# Redesigning a minibinder against a DUF3263 protein

The target is a DUF3263 domain-containing protein from Glycomycetaceae.

Target sequence: MSSQDSRLLAFEARWWRASGAKTQAISDELELTPERYYQHLARLIDHPEAAAEQPAVVRRLRAARDQRRAER

Starting binder: SPEEREVASNGKAVFRLIGIIRRLAKEKGVTSLDDEVQELDDEAHDALDAGAKGKLREAIAALNEIFQKLEDILIDGPS

Co-folded model of the target and the binder:
């Protein structure tokens, strides 16, 4: 995992219940577009090192994804 | 006046958030939220014209709920 990947996971830990202000913070803090942010996040939730670094973030995101897939 | 500044501020926030939601939805090909966003766009224009700061706050709250739905779709991946 890159240092940017670690920063992205830590950002999500702080912002996981956020709203529109999150997209401005993504640009300001991570220098990413929202589109690229979510692309990276989707990749990282299945990354084994991401689960080791931010287990609560990864568990929450995997659980939300699994619930949405079960409801389809 | 403070009320006029709040109406202007809330109006800017509503339309900024609508723009963000539409751009993200387009990028992933998500159309299931379009009607709700359009309805809120229309209501926000009416509220801004009326100076109705409370209705603008309600629109912001509703748009934040839509943003959370969109975020879940983007993380899960498109169908």

Every structure and binding outcome here is computed, and none comes from a measurement.

## Trial 1: p.Glu27Arg/p.Asp76Arg

Problem: Is p.Glu27Arg/p.Asp76Arg predicted to help, hurt or be neutral?

Solution: It is predicted to hurt, so the starting design stays as the baseline. Two acidic binder residues, in helices 1 and 3, become positively charged. Neither design can be placed reliably on the target, so there are no contacts to explain the decline.

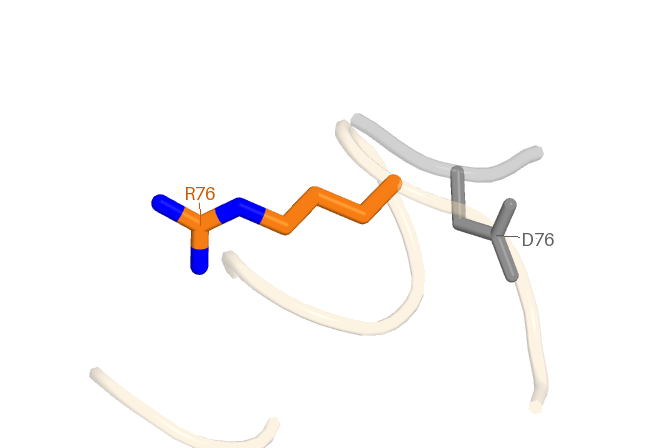
Close-up of p.Asp76Arg with the old binder laid onto the new pose, the old side chain gray and the new one orange; target residues, otherwise blue, are too distant to be drawn. In every panel, a dashed line is a polar contact in that particular model; some don't hold up in repeat predictions, and the text doesn't count them.

## Trial 2: p.Leu24Met

Problem: Is the p.Leu24Met variant expected to keep, gain or lose binding?

Solution: It is expected to stay about level, and the baseline is unchanged. Methionine is a more flexible hydrophobic alternative to leucine in binder helix 1, but the binder's position on the target is uncertain with either.

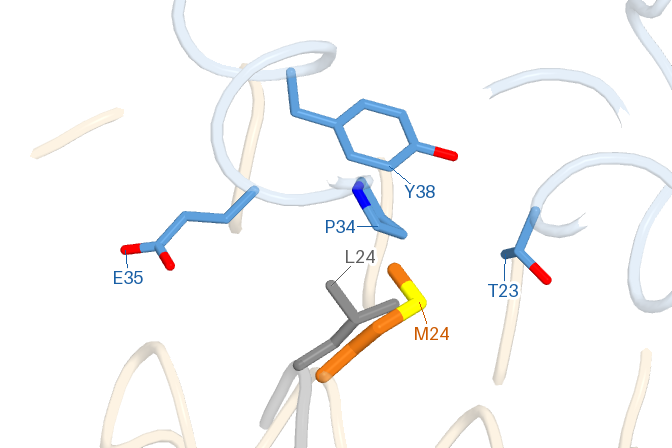
The p.Leu24Met replacement with target Thr23, Pro34, Glu35 and Tyr38.

## Trial 3: p.Arg23Asn/p.Gly77Tyr

Problem: Which word fits the predicted binding of p.Arg23Asn/p.Gly77Tyr: stronger or weaker?

Solution: Stronger, in the prediction, and both replacements join the baseline. The binder now has a well-defined position, although its Asn23, in helix 1, makes no consistent target contact and its Tyr77, in helix 3, only grazes target Arg72. Replacing glycine may steady the end of the helix, but these sparse contacts explain little, and neither replacement can be credited alone.

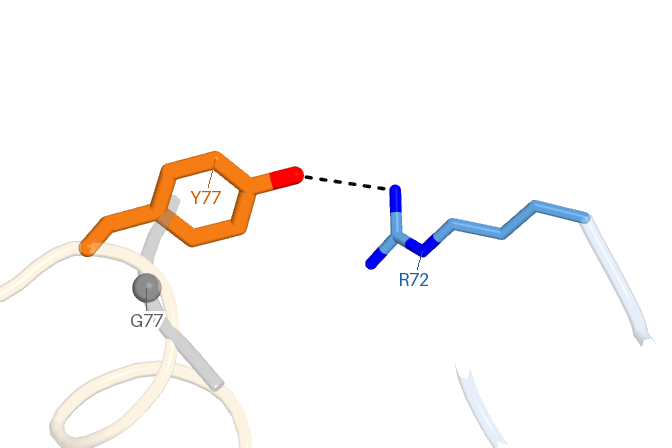
The p.Gly77Tyr replacement with target Arg72.

## Trial 4: p.Asp72Leu

Problem: Compared with the baseline, does p.Asp72Leu improve predicted binding?

Solution: No, predicted binding declines sharply, and the baseline stands. Binder Asp72, in helix 3, rests against target Arg68 and forms a salt bridge with it. Leucine cannot pair with that charge, and the variant has no reliable placement. This particular baseline may depend on the bridge to hold its position.

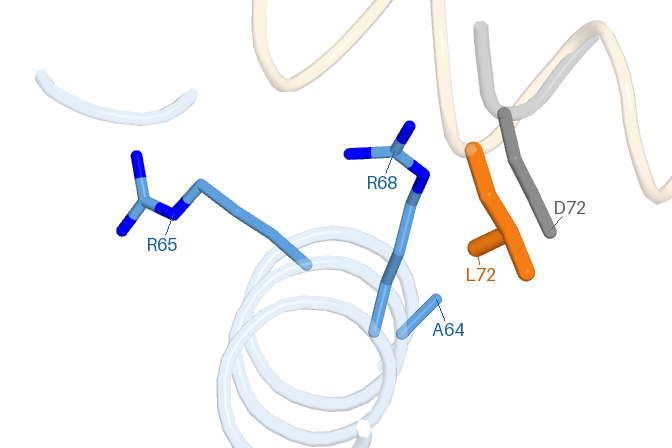
The p.Asp72Leu replacement with target Ala64, Arg65 and Arg68.

## Trial 5: p.Leu17Met/p.Glu27Tyr

Problem: Does predicted binding survive p.Leu17Met/p.Glu27Tyr intact?

Solution: No, it is predicted to weaken greatly, and both replacements are dropped. In binder helix 1, Leu17 brushes target Ser19 and Gly20, while Glu27 lies against target Glu35. Tyrosine removes that meeting of like charges, yet the binder no longer docks convincingly. The ring may be too bulky, or methionine may be responsible.

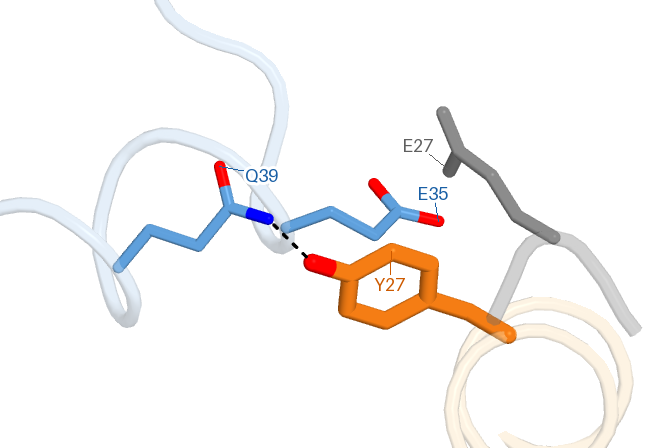
The p.Glu27Tyr replacement with target Glu35 and Gln39.

## Trial 6: p.Tyr77Phe

Problem: How does p.Tyr77Phe rate in the prediction: helpful, harmful or neutral?

Solution: Very harmful to predicted binding, so the baseline keeps Tyr77. Phenylalanine lacks only the hydroxyl group, yet the binder's placement becomes uncertain. A polar tip may suit nearby target Arg72, though the tyrosine's faint contact with it hardly accounts for so large an effect.

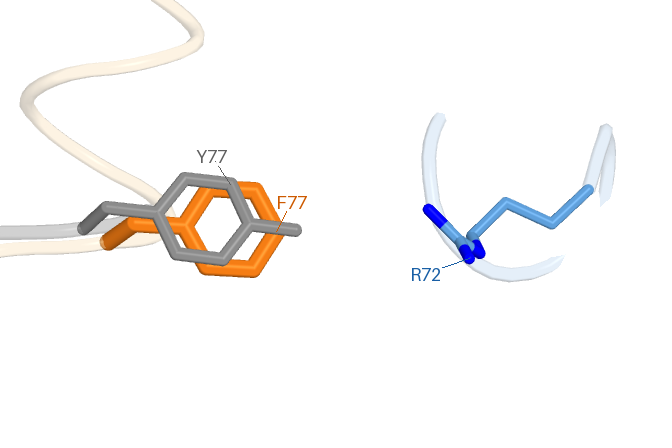
The p.Tyr77Phe replacement with target Arg72.

## Trial 7: p.Leu24Ile/p.Phe67Leu

Problem: Should we expect p.Leu24Ile/p.Phe67Leu to keep, gain or lose binding?

Solution: A large gain is expected, and this becomes the baseline. Binder Ile24 leans on target Pro34, as leucine did. In helix 3, binder Phe67 meets only target Ser19, whereas Leu67 touches both Ala18 and Ser19 in that loop.

Binder Gln68 and Glu71 now also reach target Ala18, and binder Leu74 reaches target Pro34, although Glu71 gives up its salt bridge to target Lys22. The smaller residue at 67 may let the helix sit closer, but the gain belongs to the pair.

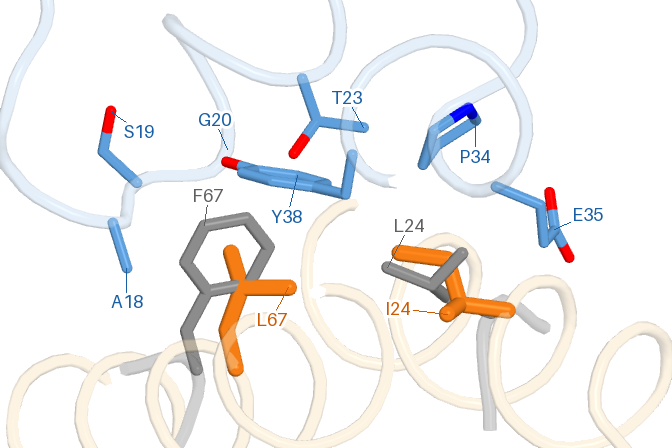
The p.Leu24Ile/p.Phe67Leu replacements with target residues including Ala18, Ser19 and Pro34.

## Trial 8: p.Ile24Leu/p.Asp72Ser

Problem: Is modelled binding stronger or weaker with p.Ile24Leu/p.Asp72Ser?

Solution: It is modelled as much weaker, and the baseline holds. Binder Ile24 touches target Pro34 and binder Asp72 pairs with target Arg68, while the variant finds no dependable position. Serine cannot supply the salt bridge, but its effect cannot be separated from the return to leucine at 24.

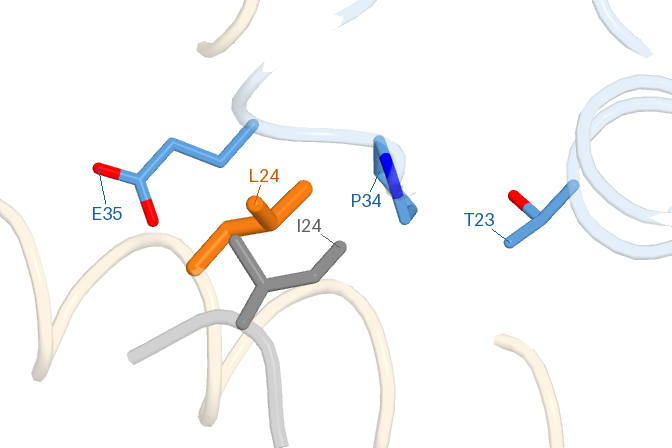
The p.Ile24Leu replacement with target Thr23, Pro34 and Glu35.

## Trial 9: p.Asn23Arg/p.Asp72Glu

Problem: Does p.Asn23Arg/p.Asp72Glu have better computed binding than the baseline?

Solution: No, computed binding falls steeply, and neither replacement is kept. Binder position 23 still has no consistent partner, and Glu72 preserves aspartate's packing and salt bridge with target Arg68. Elsewhere, binder Leu17 gains contact with target Gly20, while binder Leu74 loses target Pro34. The longer acid might nudge the helix, but these small changes leave the size of the loss unexplained.

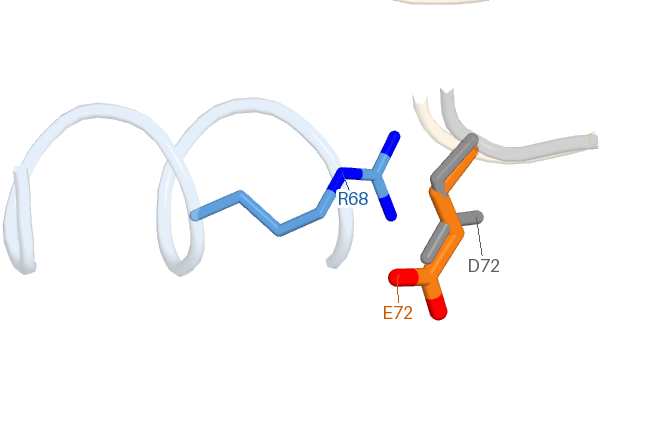
The p.Asp72Glu replacement with target Arg68.

## Trial 10: p.Glu27His/p.Tyr77Glu

Problem: Does modelled binding come through p.Glu27His/p.Tyr77Glu intact?

Solution: No, it is modelled as far weaker, so the baseline stays. Binder His27 trades a like-charge encounter with target Glu35 for a hydrogen bond, which looks favorable. However, binder Glu77 loses tyrosine's light touch on target Arg72, and neighboring Asp76 loses its salt bridge to that arginine.

Binder Ile20 and Leu74 also part from target Gly20 and Pro34, respectively, while binder Asn64 gains target Ser19. The losses plausibly outweigh the gains.

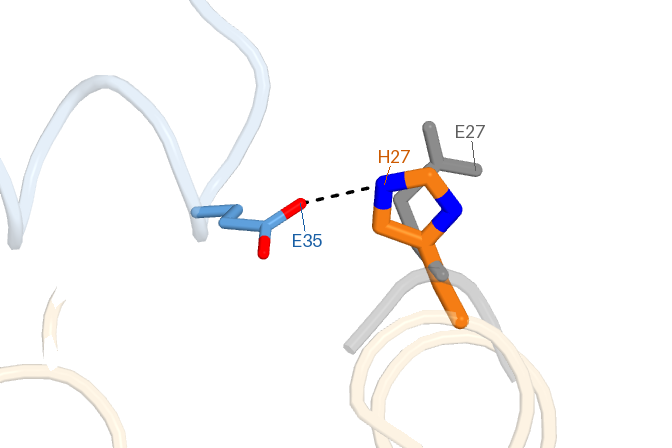
The p.Glu27His replacement with target Glu35.

## Trial 11: p.Ile75Val

Problem: Does p.Ile75Val help, hurt or leave predicted binding alone?

Solution: It hurts predicted binding badly, and Ile75 stays. This residue in binder helix 3 sits against target Tyr38. With valine, just one carbon smaller, the binder cannot be confidently placed, which suggests that this hydrophobic contact needs isoleucine's reach.

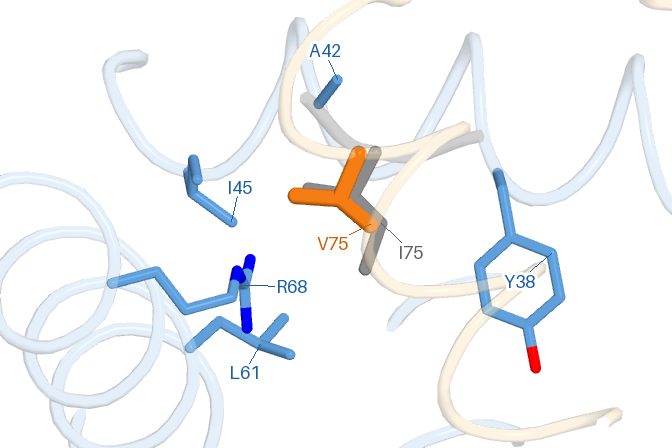
The p.Ile75Val replacement with target Tyr38, Ala42, Ile45, Leu61 and Arg68.

## Trial 12: p.Leu74Met/p.Asp76Asn

Problem: Is p.Leu74Met/p.Asp76Asn predicted to keep, gain or lose binding?

Solution: A heavy loss is predicted, leaving the baseline as it is. In helix 3, binder Leu74 nestles against target Pro34, Glu35 and Tyr38, and binder Asp76 forms salt bridges with target Arg68 and Arg72. The variant has no settled position. Removing the charge, reshaping the hydrophobic contact or both could be the cause.

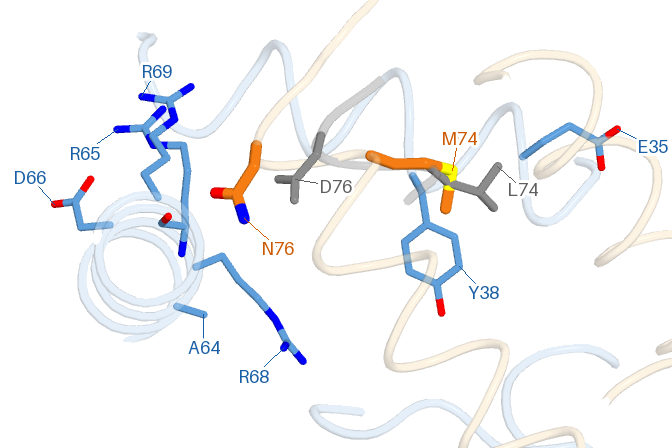
The p.Leu74Met/p.Asp76Asn replacements with target residues including Glu35, Tyr38, Arg68 and Arg69.

## Trial 13: p.Glu71Trp/p.Leu74Trp

Problem: Stronger or weaker: which describes predicted binding with p.Glu71Trp/p.Leu74Trp?

Solution: Much weaker, by prediction, and the baseline is retained. Binder Glu71 touches target Ala18 and Tyr38 and hydrogen-bonds to the latter, which binder Leu74 also contacts. With two tryptophans, no trustworthy arrangement emerges. The large rings may crowd this surface as well as disrupt the hydrogen bond.

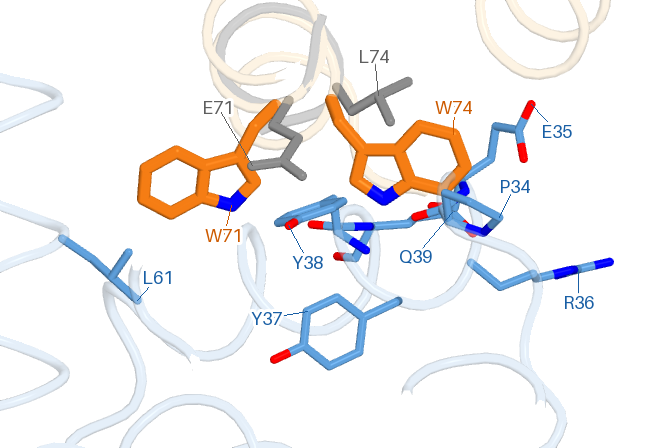
The p.Glu71Trp/p.Leu74Trp variant laid onto the baseline's pose, with target residues including Pro34, Glu35 and Tyr38.

## Trial 14: p.Ile24Val

Problem: Set against the baseline, is p.Ile24Val expected to bind better?

Solution: No, expected binding is on a par, and the baseline keeps Ile24. Valine maintains the contact with target Pro34, so isoleucine's extra carbon seems dispensable here, unlike at binder position 75.

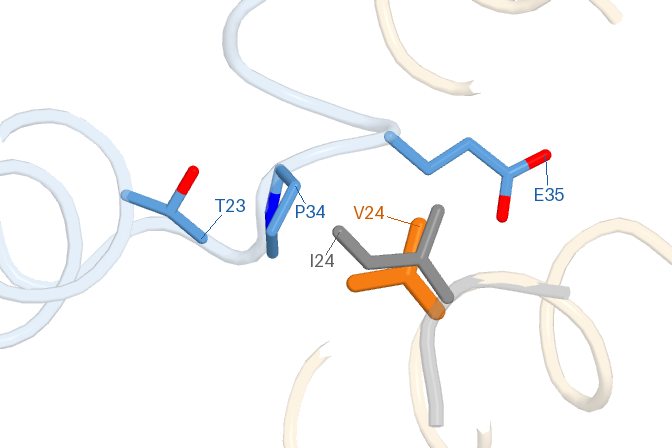
The p.Ile24Val replacement with target Thr23, Pro34 and Glu35.

## Trial 15: p.Asp72Leu

Problem: Does the current baseline's predicted binding survive p.Asp72Leu intact?

Solution: Yes, and it is predicted to improve greatly, so Leu72 enters the baseline. The salt bridge from this position to target Arg68 gives way to hydrophobic contact with target Ala64, and the binder shifts. Its Asn10 now hydrogen-bonds to the backbone of target Gly20, and its Ala13 and Arg16 meet target Thr23 and Pro34, respectively. Binder Ile20 leaves target Gly20 and Thr23, and binder Ile24 leaves target Pro34.

The same replacement fares badly in trial 4, where the baseline differs only at positions 24 and 67. Together, Ile24 and Leu67 may give enough support for the binder to release the bridge and settle differently.

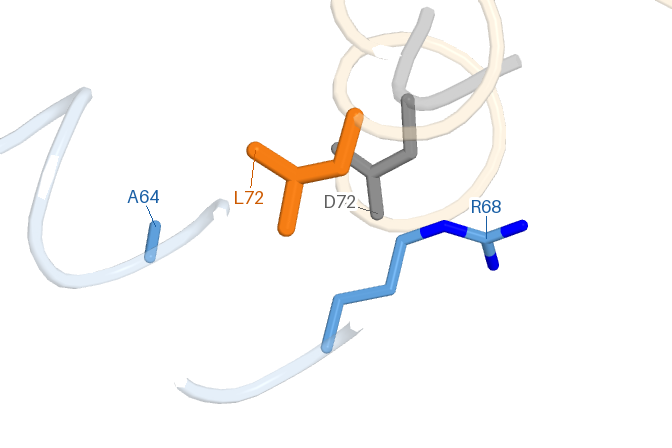
The p.Asp72Leu replacement with target Ala64 and Arg68.

## Trial 16: p.Pro78Leu

Problem: Is p.Pro78Leu expected to help, hurt or be neutral?

Solution: It is expected to help, and it is carried forward. At the end of binder helix 3, Pro78 touches target Gln39 and Ala42, whereas Leu78 lies against target Tyr38 and Gln39. Leucine may suit both the helix and the aromatic neighbor better.

Binder Asn64 gains contact with target Ser19. Binder Asp76 moves its packing from target Arg69 to Arg68 and adds a backbone hydrogen bond to Arg69. In exchange, binder Leu17 loses target Pro34, and binder Ser79 loses a backbone hydrogen bond to target Gln39.

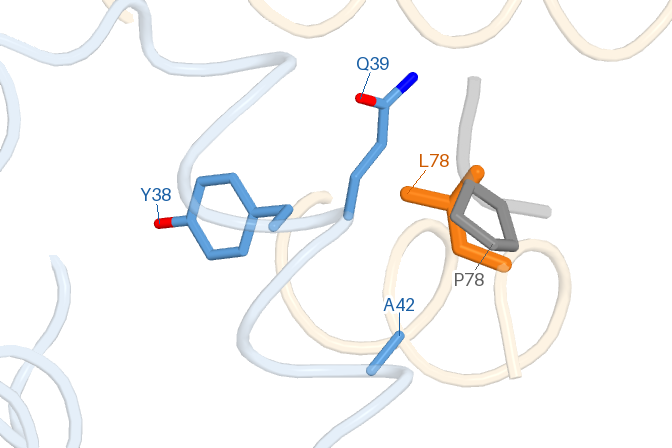
The p.Pro78Leu replacement with target Tyr38, Gln39 and Ala42.

## What this target wants from a binder

The best design carries p.Arg23Asn/p.Leu24Ile/p.Phe67Leu/p.Asp72Leu/p.Gly77Tyr/p.Pro78Leu. It has a confidently modelled interface and is predicted to bind far better than the start.

Final binder: SPEEREVASNGKAVFRLIGIIRNIAKEKGVTSLDDEVQELDDEAHDALDAGAKGKLREAIAALNEILQKLELILIDYLS

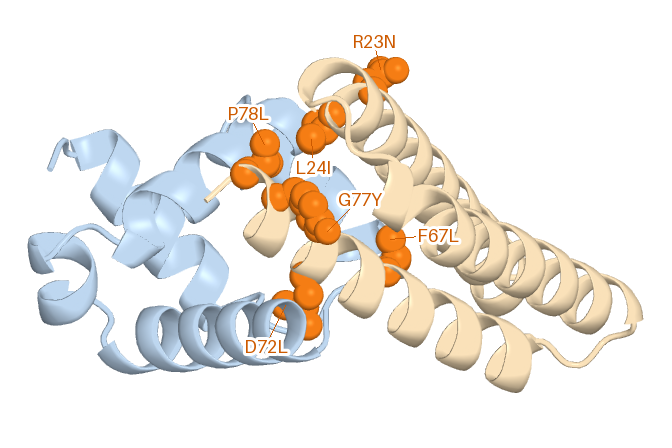
The whole final complex, with the target pale blue, the binder pale orange and side chains that differ from the start as orange spheres.

The predictions favor an aliphatic face on binder helix 3: Leu67 against target Ala18 and Ser19, Leu72 against target Ala64, Leu74 and Leu78 against target Tyr38, and Ile75 against target Leu41 and Ala42. Binder helix 1 adds a hydrogen bond from Asn10 and packing from Ala13, Arg16, Leu17 and Ile20.

Around that face, they favor acids and hydroxyl groups. Binder Glu71 pairs with target Lys22 and hydrogen-bonds to target Tyr38. The target's Arg65, Arg68, Arg69 and Arg72 form a positive patch, which the binder meets with salt bridges from Glu36 and Asp76 and hydrogen bonds from Tyr77 and Ser79.

In the baselines tried, the predictions disfavor shortening binder Ile75 or removing the hydroxyl of Tyr77. Paired replacements also argue, less specifically, against tryptophans at 71 and 74 and against neutralizing Asp76. Position 72 depends on context: leucine is disfavored alongside Leu24 and Phe67, but strongly favored alongside Ile24 and Leu67.